# Fitting a nanobody to a bacterial DUF3127 protein

An arginine stands out on the strands of the target, a bacterial DUF3127 domain-containing protein: it meets both an aspartate and another arginine of the starting nanobody. The site around it mixes aromatic and charged side chains. Every structure and binding outcome here is computed, and none comes from an experiment.

Target: MEINGKIVELLPVKSGQSANGEWRKQEYILETDGQYPKKICFMAWGDKIDQFNIKQGETVEVSVDLESREYNGRWYTDVKAWKVSRDGATSESSHSYDGQDYTDQQRPNIDSLDNDVIPF

Starting nanobody: QVQLVESGGGLVQAGGTLKLSCAASGSISAIDEMAWYRQAPGKQRELVASIVRYLPDSYADSVKGRFTISKDNAENTLYLRMNSLKPEDTAVYYCKAYIDLGSGSYDYWGQGTQVTVSS

Backbone model:
């Protein structure tokens, strides 16, 4: 599923400690094009933050996965980026040709399939 | 609010196996991070293993290959299976949960369960 628009805000990176380093999460605000622009909050985890290298003011197409979770009687929807494309230039980072694709398959999400070779 | 209760600790001989459980009072499928920490006498609390949403499971170097973290969303329970236990694994083991909903973030800790490994 793709969303298209301009990055109008980068929210602060959130982090925590892990046994072998630090986990990171960043949220971004995308404003859609058209007569009635809408704002969409989406996120990236870990090395995807650096691989996507999203800057404020960029116009992007973001491939996202949607997943909802319930907490205290309320539903929250995660909009998780797995690919970012830009007009005529791709900032999608390539996974390593030898080890990183295997590492991505260890994660419990479909994103590790990288059919488009997140060309970043 | 999420309450966490650890169980499954005890006395075991070196080379033995234990399985720790951390029962949550609510759904764990919404939680961003669940983790096991441990604290040995006279030492600082250390992270042992973690499950972080959308990321690979992580382990401290001292337990890699011996410990396995897992969770069961239907049972709302986090597990730590500990194989090939050593005397240096002796500690109080704590369960932690972290959730970030955008509007706020929350940490929850259990009370701990004692693990003692005799030589």

Numbering runs sequentially along each chain, without an antibody scheme. Each candidate is made from, and compared with, the best design so far, called the parent sequence.

## 1. S58G

Problem: Does S58G, in CDR2, undermine what the parent sequence already does well?

Solution: No, predicted binding improves, and the edit is carried forward. The serine hydrogen-bonds to the backbone of target A19, whereas glycine only grazes target A19 and N20. Binder S50 now bonds to that backbone and rests against target S18. Removing a side chain may let this target loop settle against a different part of the binder.

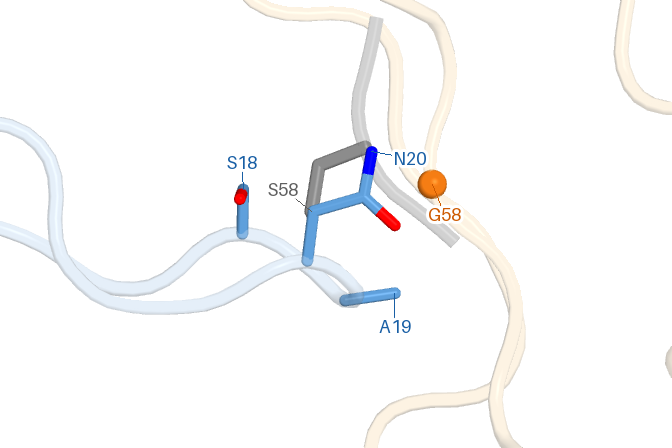
S58G beside target S18, A19 and N20, with the old side chain in gray, the new residue in orange and the target in blue. Here and below, any dashes link polar atoms that lie close in one sampled model; the text goes by what most predictions agree on, which may be fewer bonds.

## 2. Y54F

Problem: Would the Y54F candidate, edited in CDR2, bind less well than the parent sequence?

Solution: No, it is expected to bind about as well, and the parent sequence stays. Both rings lie against target W45 and K80, and phenylalanine also reaches target M43 as the pose shifts. The tyrosine hydroxyl appears dispensable.

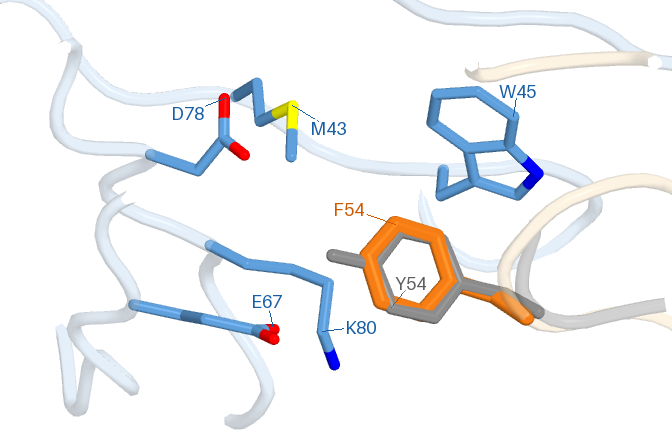
Y54F with target M43, W45, E67, D78 and K80.

## 3. S50T, P56Y and Y59F

Problem: Do the CDR2 edits S50T, P56Y and Y59F sacrifice binding strength?

Solution: No, computed strength is preserved, but the edits are not kept. Threonine retains a hydroxyl and repeats the serine's contacts with target S18 and A19. Binder position 56 loses its backbone hydrogen bond to target N20, while position 59 stays peripheral. Elsewhere, binder D32 meets target W45, and binder V2 and G102 lose contacts. These changes may offset one another.

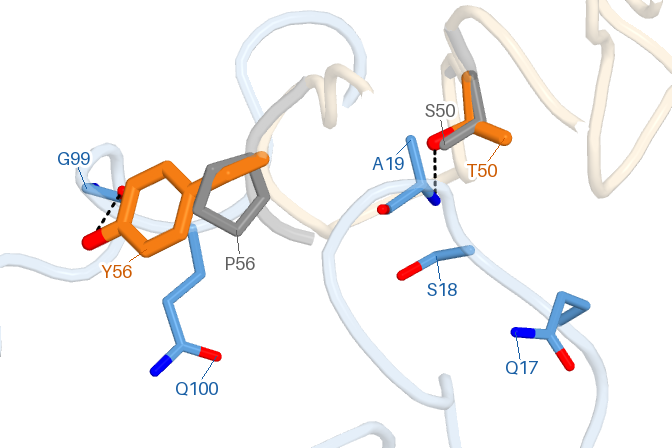
S50T and P56Y with target residues including Q17, S18 and A19, the old binder overlaid on the new pose.

## 4. E33L

Problem: Does E33L, in CDR1, make the nanobody bind better?

Solution: Yes, predicted binding goes up, and E33L joins the parent sequence. Both side chains merely brush target Q17 and W23, so their own contacts explain little. Binder D32 and L55 gain contact with target W45, while binder V2 leaves target Y71 and binder G102 loses its hydrogen bond to target K14. Replacing a charge with a hydrophobic group may help the binder settle near the two tryptophans.

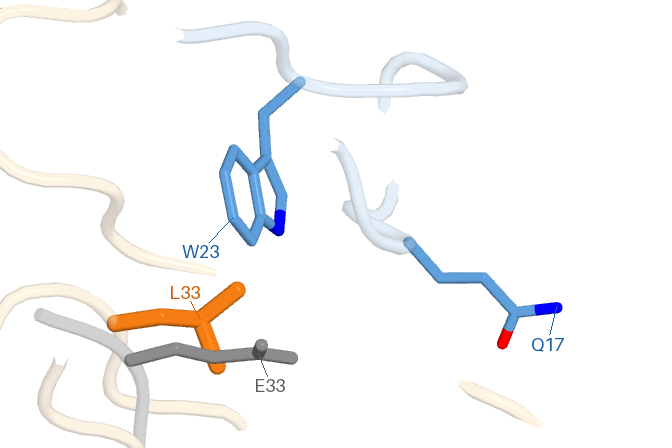
E33L with target Q17 and W23.

## 5. I99Q

Problem: Does I99Q, in CDR3, undermine the parent sequence's hold on the target?

Solution: No, it keeps pace in the prediction, and is not adopted. Glutamine leans on target Y71 as isoleucine does, suggesting that this contact tolerates a polar side chain. Binder A30, R53 and Y54 gain packing, but binder D32 leaves target W45 and binder Y108 loses its hydrogen bond to target Y71.

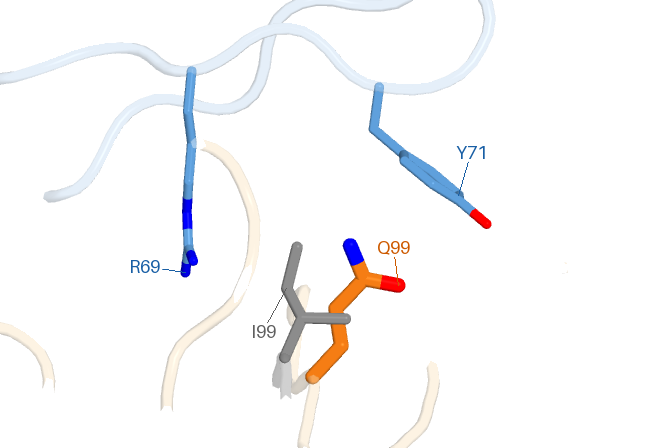
I99Q with target R69 and Y71.

## 6. I99V

Problem: Would a candidate with I99V bind less well than the parent sequence?

Solution: No, modelled binding is about equal, so isoleucine stays. Valine is one carbon smaller yet still reaches target Y71. The extra carbon seems to add little.

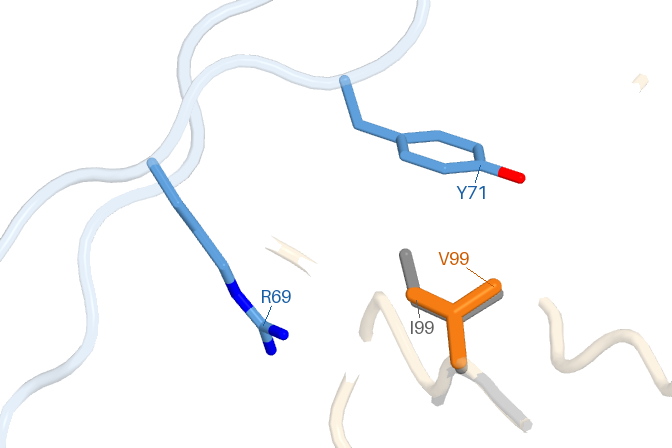
I99V with target R69 and Y71, the old binder overlaid on the new pose.

## 7. Y54F, Y106T and Y108M

Problem: Does combining Y54F in CDR2 with Y106T and Y108M in CDR3 sacrifice binding strength?

Solution: No, predicted strength holds, and the parent sequence is unchanged. In this parent sequence, Y54 hydrogen-bonds to target E67 and D78. Phenylalanine gives up those bonds but keeps the ring contacts and adds target M43. Both CDR3 replacements largely withdraw from target Y71, which binder V2 now meets. The lost contacts may be minor, or the new ones may compensate.

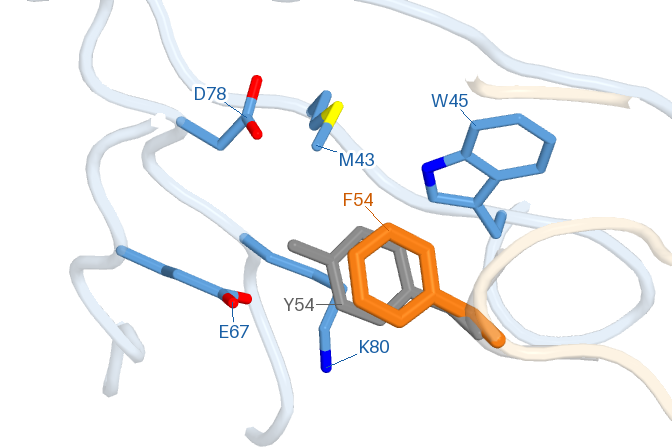
Y54F among target M43, W45, E67, D78 and K80.

## 8. D57V

Problem: Does D57V, in CDR2, improve binding?

Solution: No, computed binding stays about the same, and the edit is set aside. This position hydrogen-bonds to target N20 through its backbone, which valine does too, so the side chain probably matters little. Binder G102 regains a backbone bond to target K14 without evident benefit.

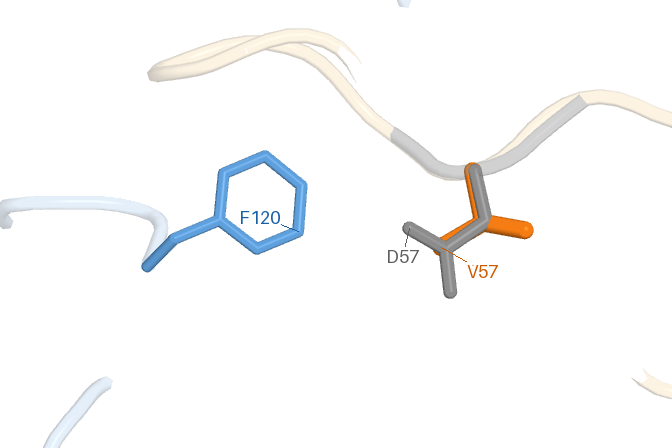
D57V with target F120, the old binder overlaid on the new pose.

## 9. R53H

Problem: Does R53H, in CDR2, undermine what the parent sequence does well?

Solution: Yes, predicted binding weakens, and arginine stays. Its salt bridge with target E67 becomes a hydrogen bond from the shorter, mostly neutral histidine. Although the binder's arginine lies near the like charge of target R69, the salt bridge seems worth more than relief from that repulsion.

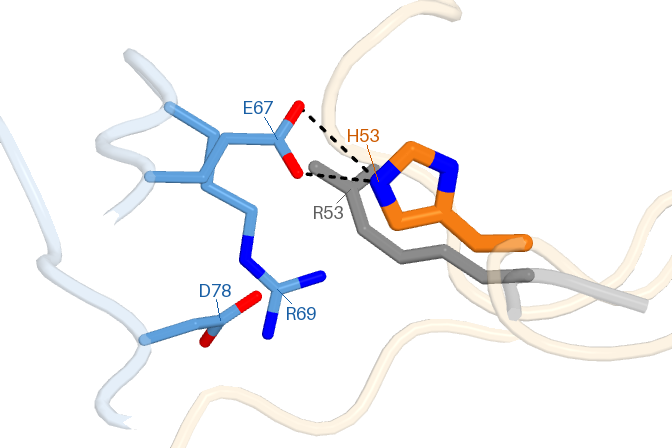
R53H with target E67, R69 and D78.

## 10. Y54N

Problem: Would the Y54N candidate bind less well than the parent sequence?

Solution: Yes, it is expected to bind less well, and is dropped. Asparagine hydrogen-bonds to target K80, but loses the tyrosine's packing against target W45 and K80 and its bonds to target E67 and D78. Binder D32, V52 and L55 also come away from target W45. Since phenylalanine is tolerated here, the missing ring is the likely cause.

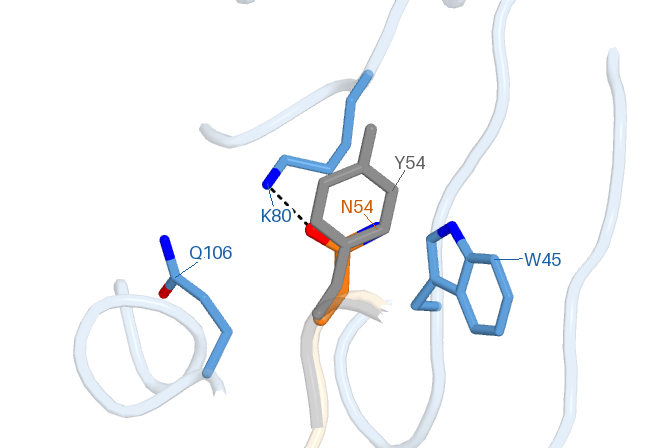
Y54N with target W45, K80 and Q106, the old binder overlaid on the new pose.

## 11. D100W

Problem: Does D100W, in CDR3, sacrifice binding strength?

Solution: Yes, predicted strength falls sharply, and the edit is discarded. Aspartate forms salt bridges with target K14 and K25. Tryptophan spreads over those lysines and target W23 and W45, and keeps the backbone bond to target R69, but offers no opposite charge. Its bulk may also explain why binder D32 and V52 lose target W45. Touching more residues need not help.

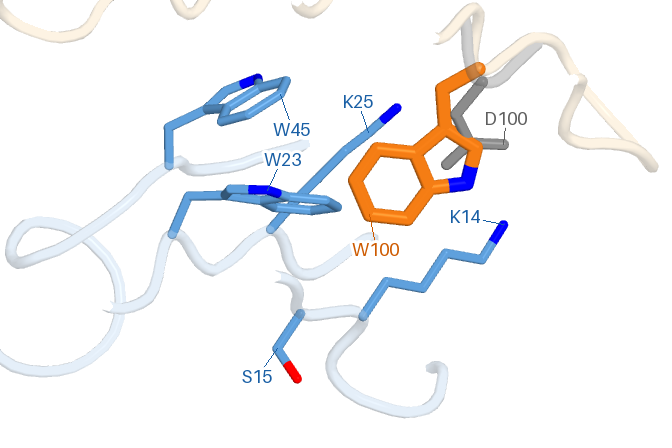
D100W with target K14, S15, W23, K25 and W45.

## 12. D100N

Problem: Does D100N make the nanobody bind better?

Solution: No, modelled binding is worse, so aspartate remains. Asparagine keeps the backbone bond to target R69 and hydrogen-bonds to target K14, but both salt bridges disappear. Because the two side chains are nearly the same size, this points to the charge itself as valuable.

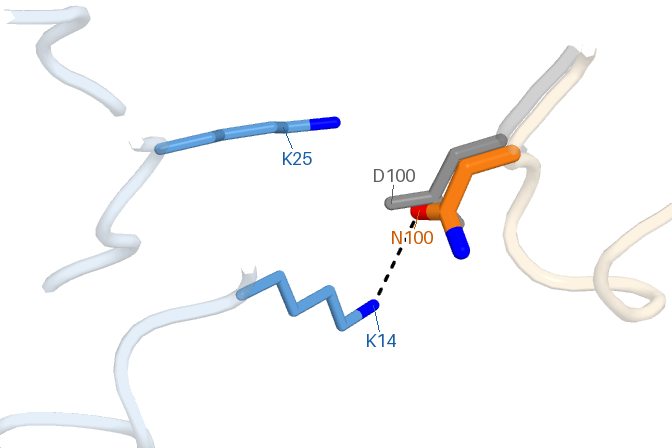
D100N with target K14 and K25.

## 13. V52F, I99G and Y106D

Problem: Do V52F in CDR2 and I99G and Y106D in CDR3 undermine the parent sequence?

Solution: Yes, predicted binding is far worse, and none is kept. In the parent sequence, V52 sits against target W23 and W45, while I99 and Y106 meet target Y71. The candidate cannot be placed reliably, so its contacts are unknown. Crowding, a looser loop and an added charge are all possible causes, and no edit can be singled out.

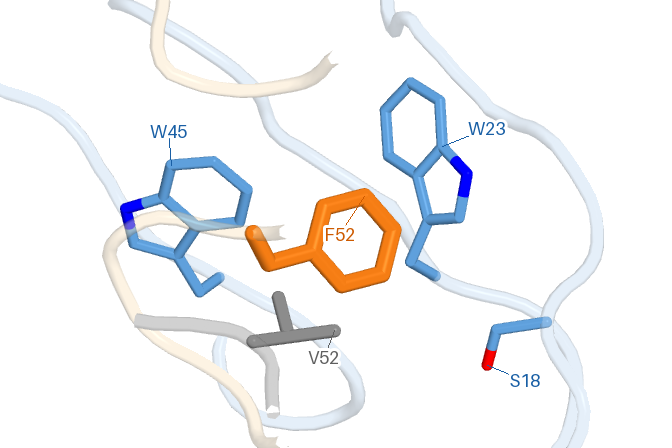
V52F with target S18, W23 and W45.

## 14. G58H

Problem: Would the G58H candidate, edited in CDR2, bind less well than the parent sequence?

Solution: Yes, it is predicted to bind less well, and glycine stays. Histidine contacts target E22 and the pose moves. Binder L47 trades target S18 and A19 for E22, and binder S50 slips off target S18, although binder L33 gains target W23. With glycine ahead of both serine and histidine, this position appears to favor leaving room for the target loop.

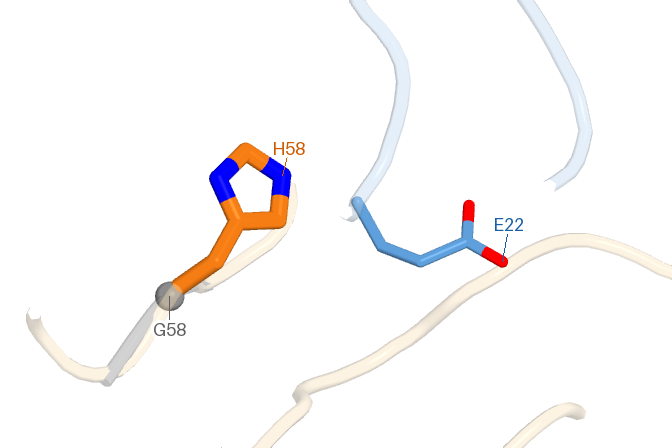
G58H with target E22, the old binder overlaid on the new pose.

## 15. S50G, L101P and G102P

Problem: Do S50G in CDR2 and L101P and G102P in CDR3 sacrifice binding strength?

Solution: Yes, computed strength drops, and the parent sequence stands. Glycine loses the serine's contacts with target S18 and A19. Both prolines touch target Y76, and the first keeps target Y71, but binder D100 loses its backbone bond to target R69, perhaps because prolines constrain the loop. Either loss could contribute.

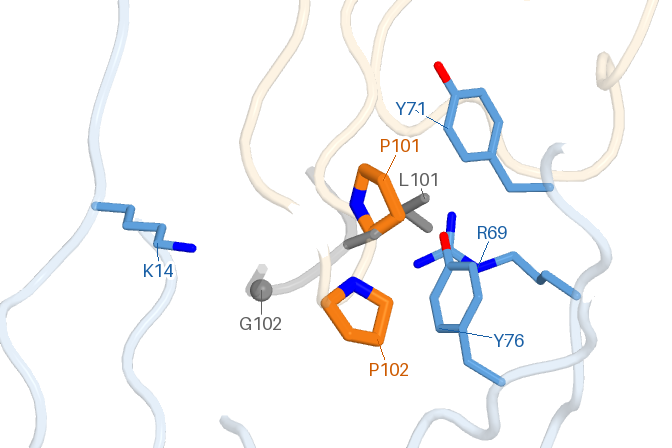
L101P and G102P with target K14, R69, Y71 and Y76.

## 16. I31F, V52L and I99V

Problem: Do I31F in CDR1, V52L in CDR2 and I99V in CDR3 make the nanobody bind better?

Solution: Yes, predicted binding goes up, and all three are kept. Binder position 31, previously without steady contact, now skims target R69 and Y71. Binder L52 keeps target W23 but not W45, and binder V99 still meets target Y71. Binder A30 gains packing against target Y71, as does binder Y54 against target D78. I99V alone changes little, so the gain probably involves one or both of the other edits, perhaps through a small repositioning of the loops.

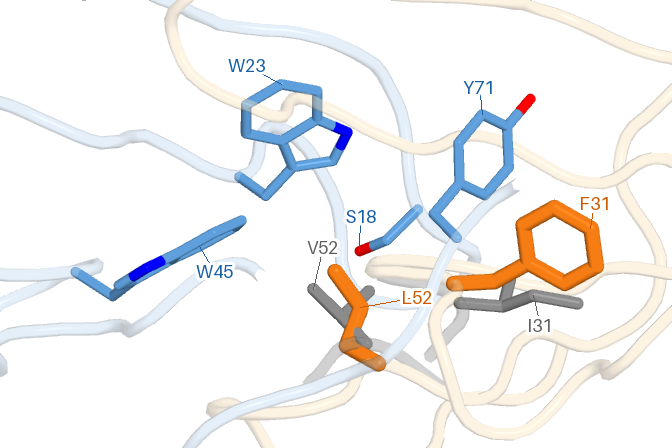
V52L and I31F with target S18, W23, W45 and Y71.

## The resulting design

Candidate 16 is the best overall, carrying I31F, E33L, V52L, S58G and I99V. It is predicted to bind far better than the starting nanobody, with a confidently modelled interface.

Final nanobody: QVQLVESGGGLVQAGGTLKLSCAASGSISAFDLMAWYRQAPGKQRELVASILRYLPDGYADSVKGRFTISKDNAENTLYLRMNSLKPEDTAVYYCKAYVDLGSGSYDYWGQGTQVTVSS

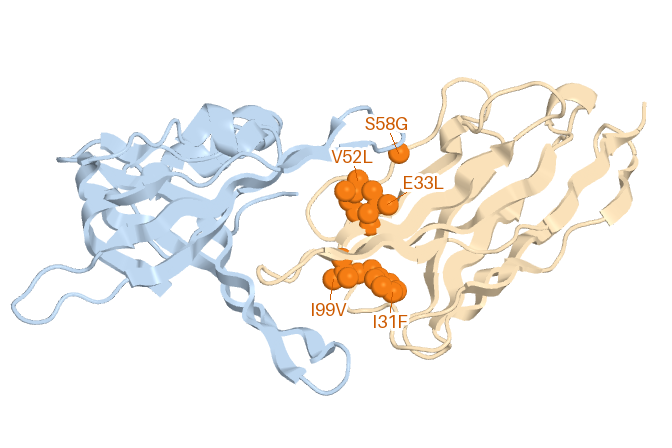
The whole final complex, with the target in pale blue, the binder in pale orange and side chains that differ from the start as orange spheres.

## What this target wants from a binder

The predictions favor two charges and a ring. Binder position 100 needs a negative side chain, here aspartate, to pair with target K14 and K25. Position 53 favors arginine, which bridges to target E67 and D78 in the final design. Position 54 needs an aromatic ring against target W45 and K80, with tyrosine and phenylalanine about equal.

Around these, the predictions favor glycine at binder position 58 and leucine over glutamate at 33. Serine or threonine at 50 maintains the bond to the backbone of target A19. Binder F31 and L52 are supported only as part of a combination, while position 99 accepts isoleucine, valine or glutamine against target Y71.

The edits to avoid, on these predictions, are those that remove the charge at binder position 100 or 53, remove the ring at 54, or add bulk at 58. The combination of V52F, I99G and Y106D is also disfavored, as is that of S50G, L101P and G102P.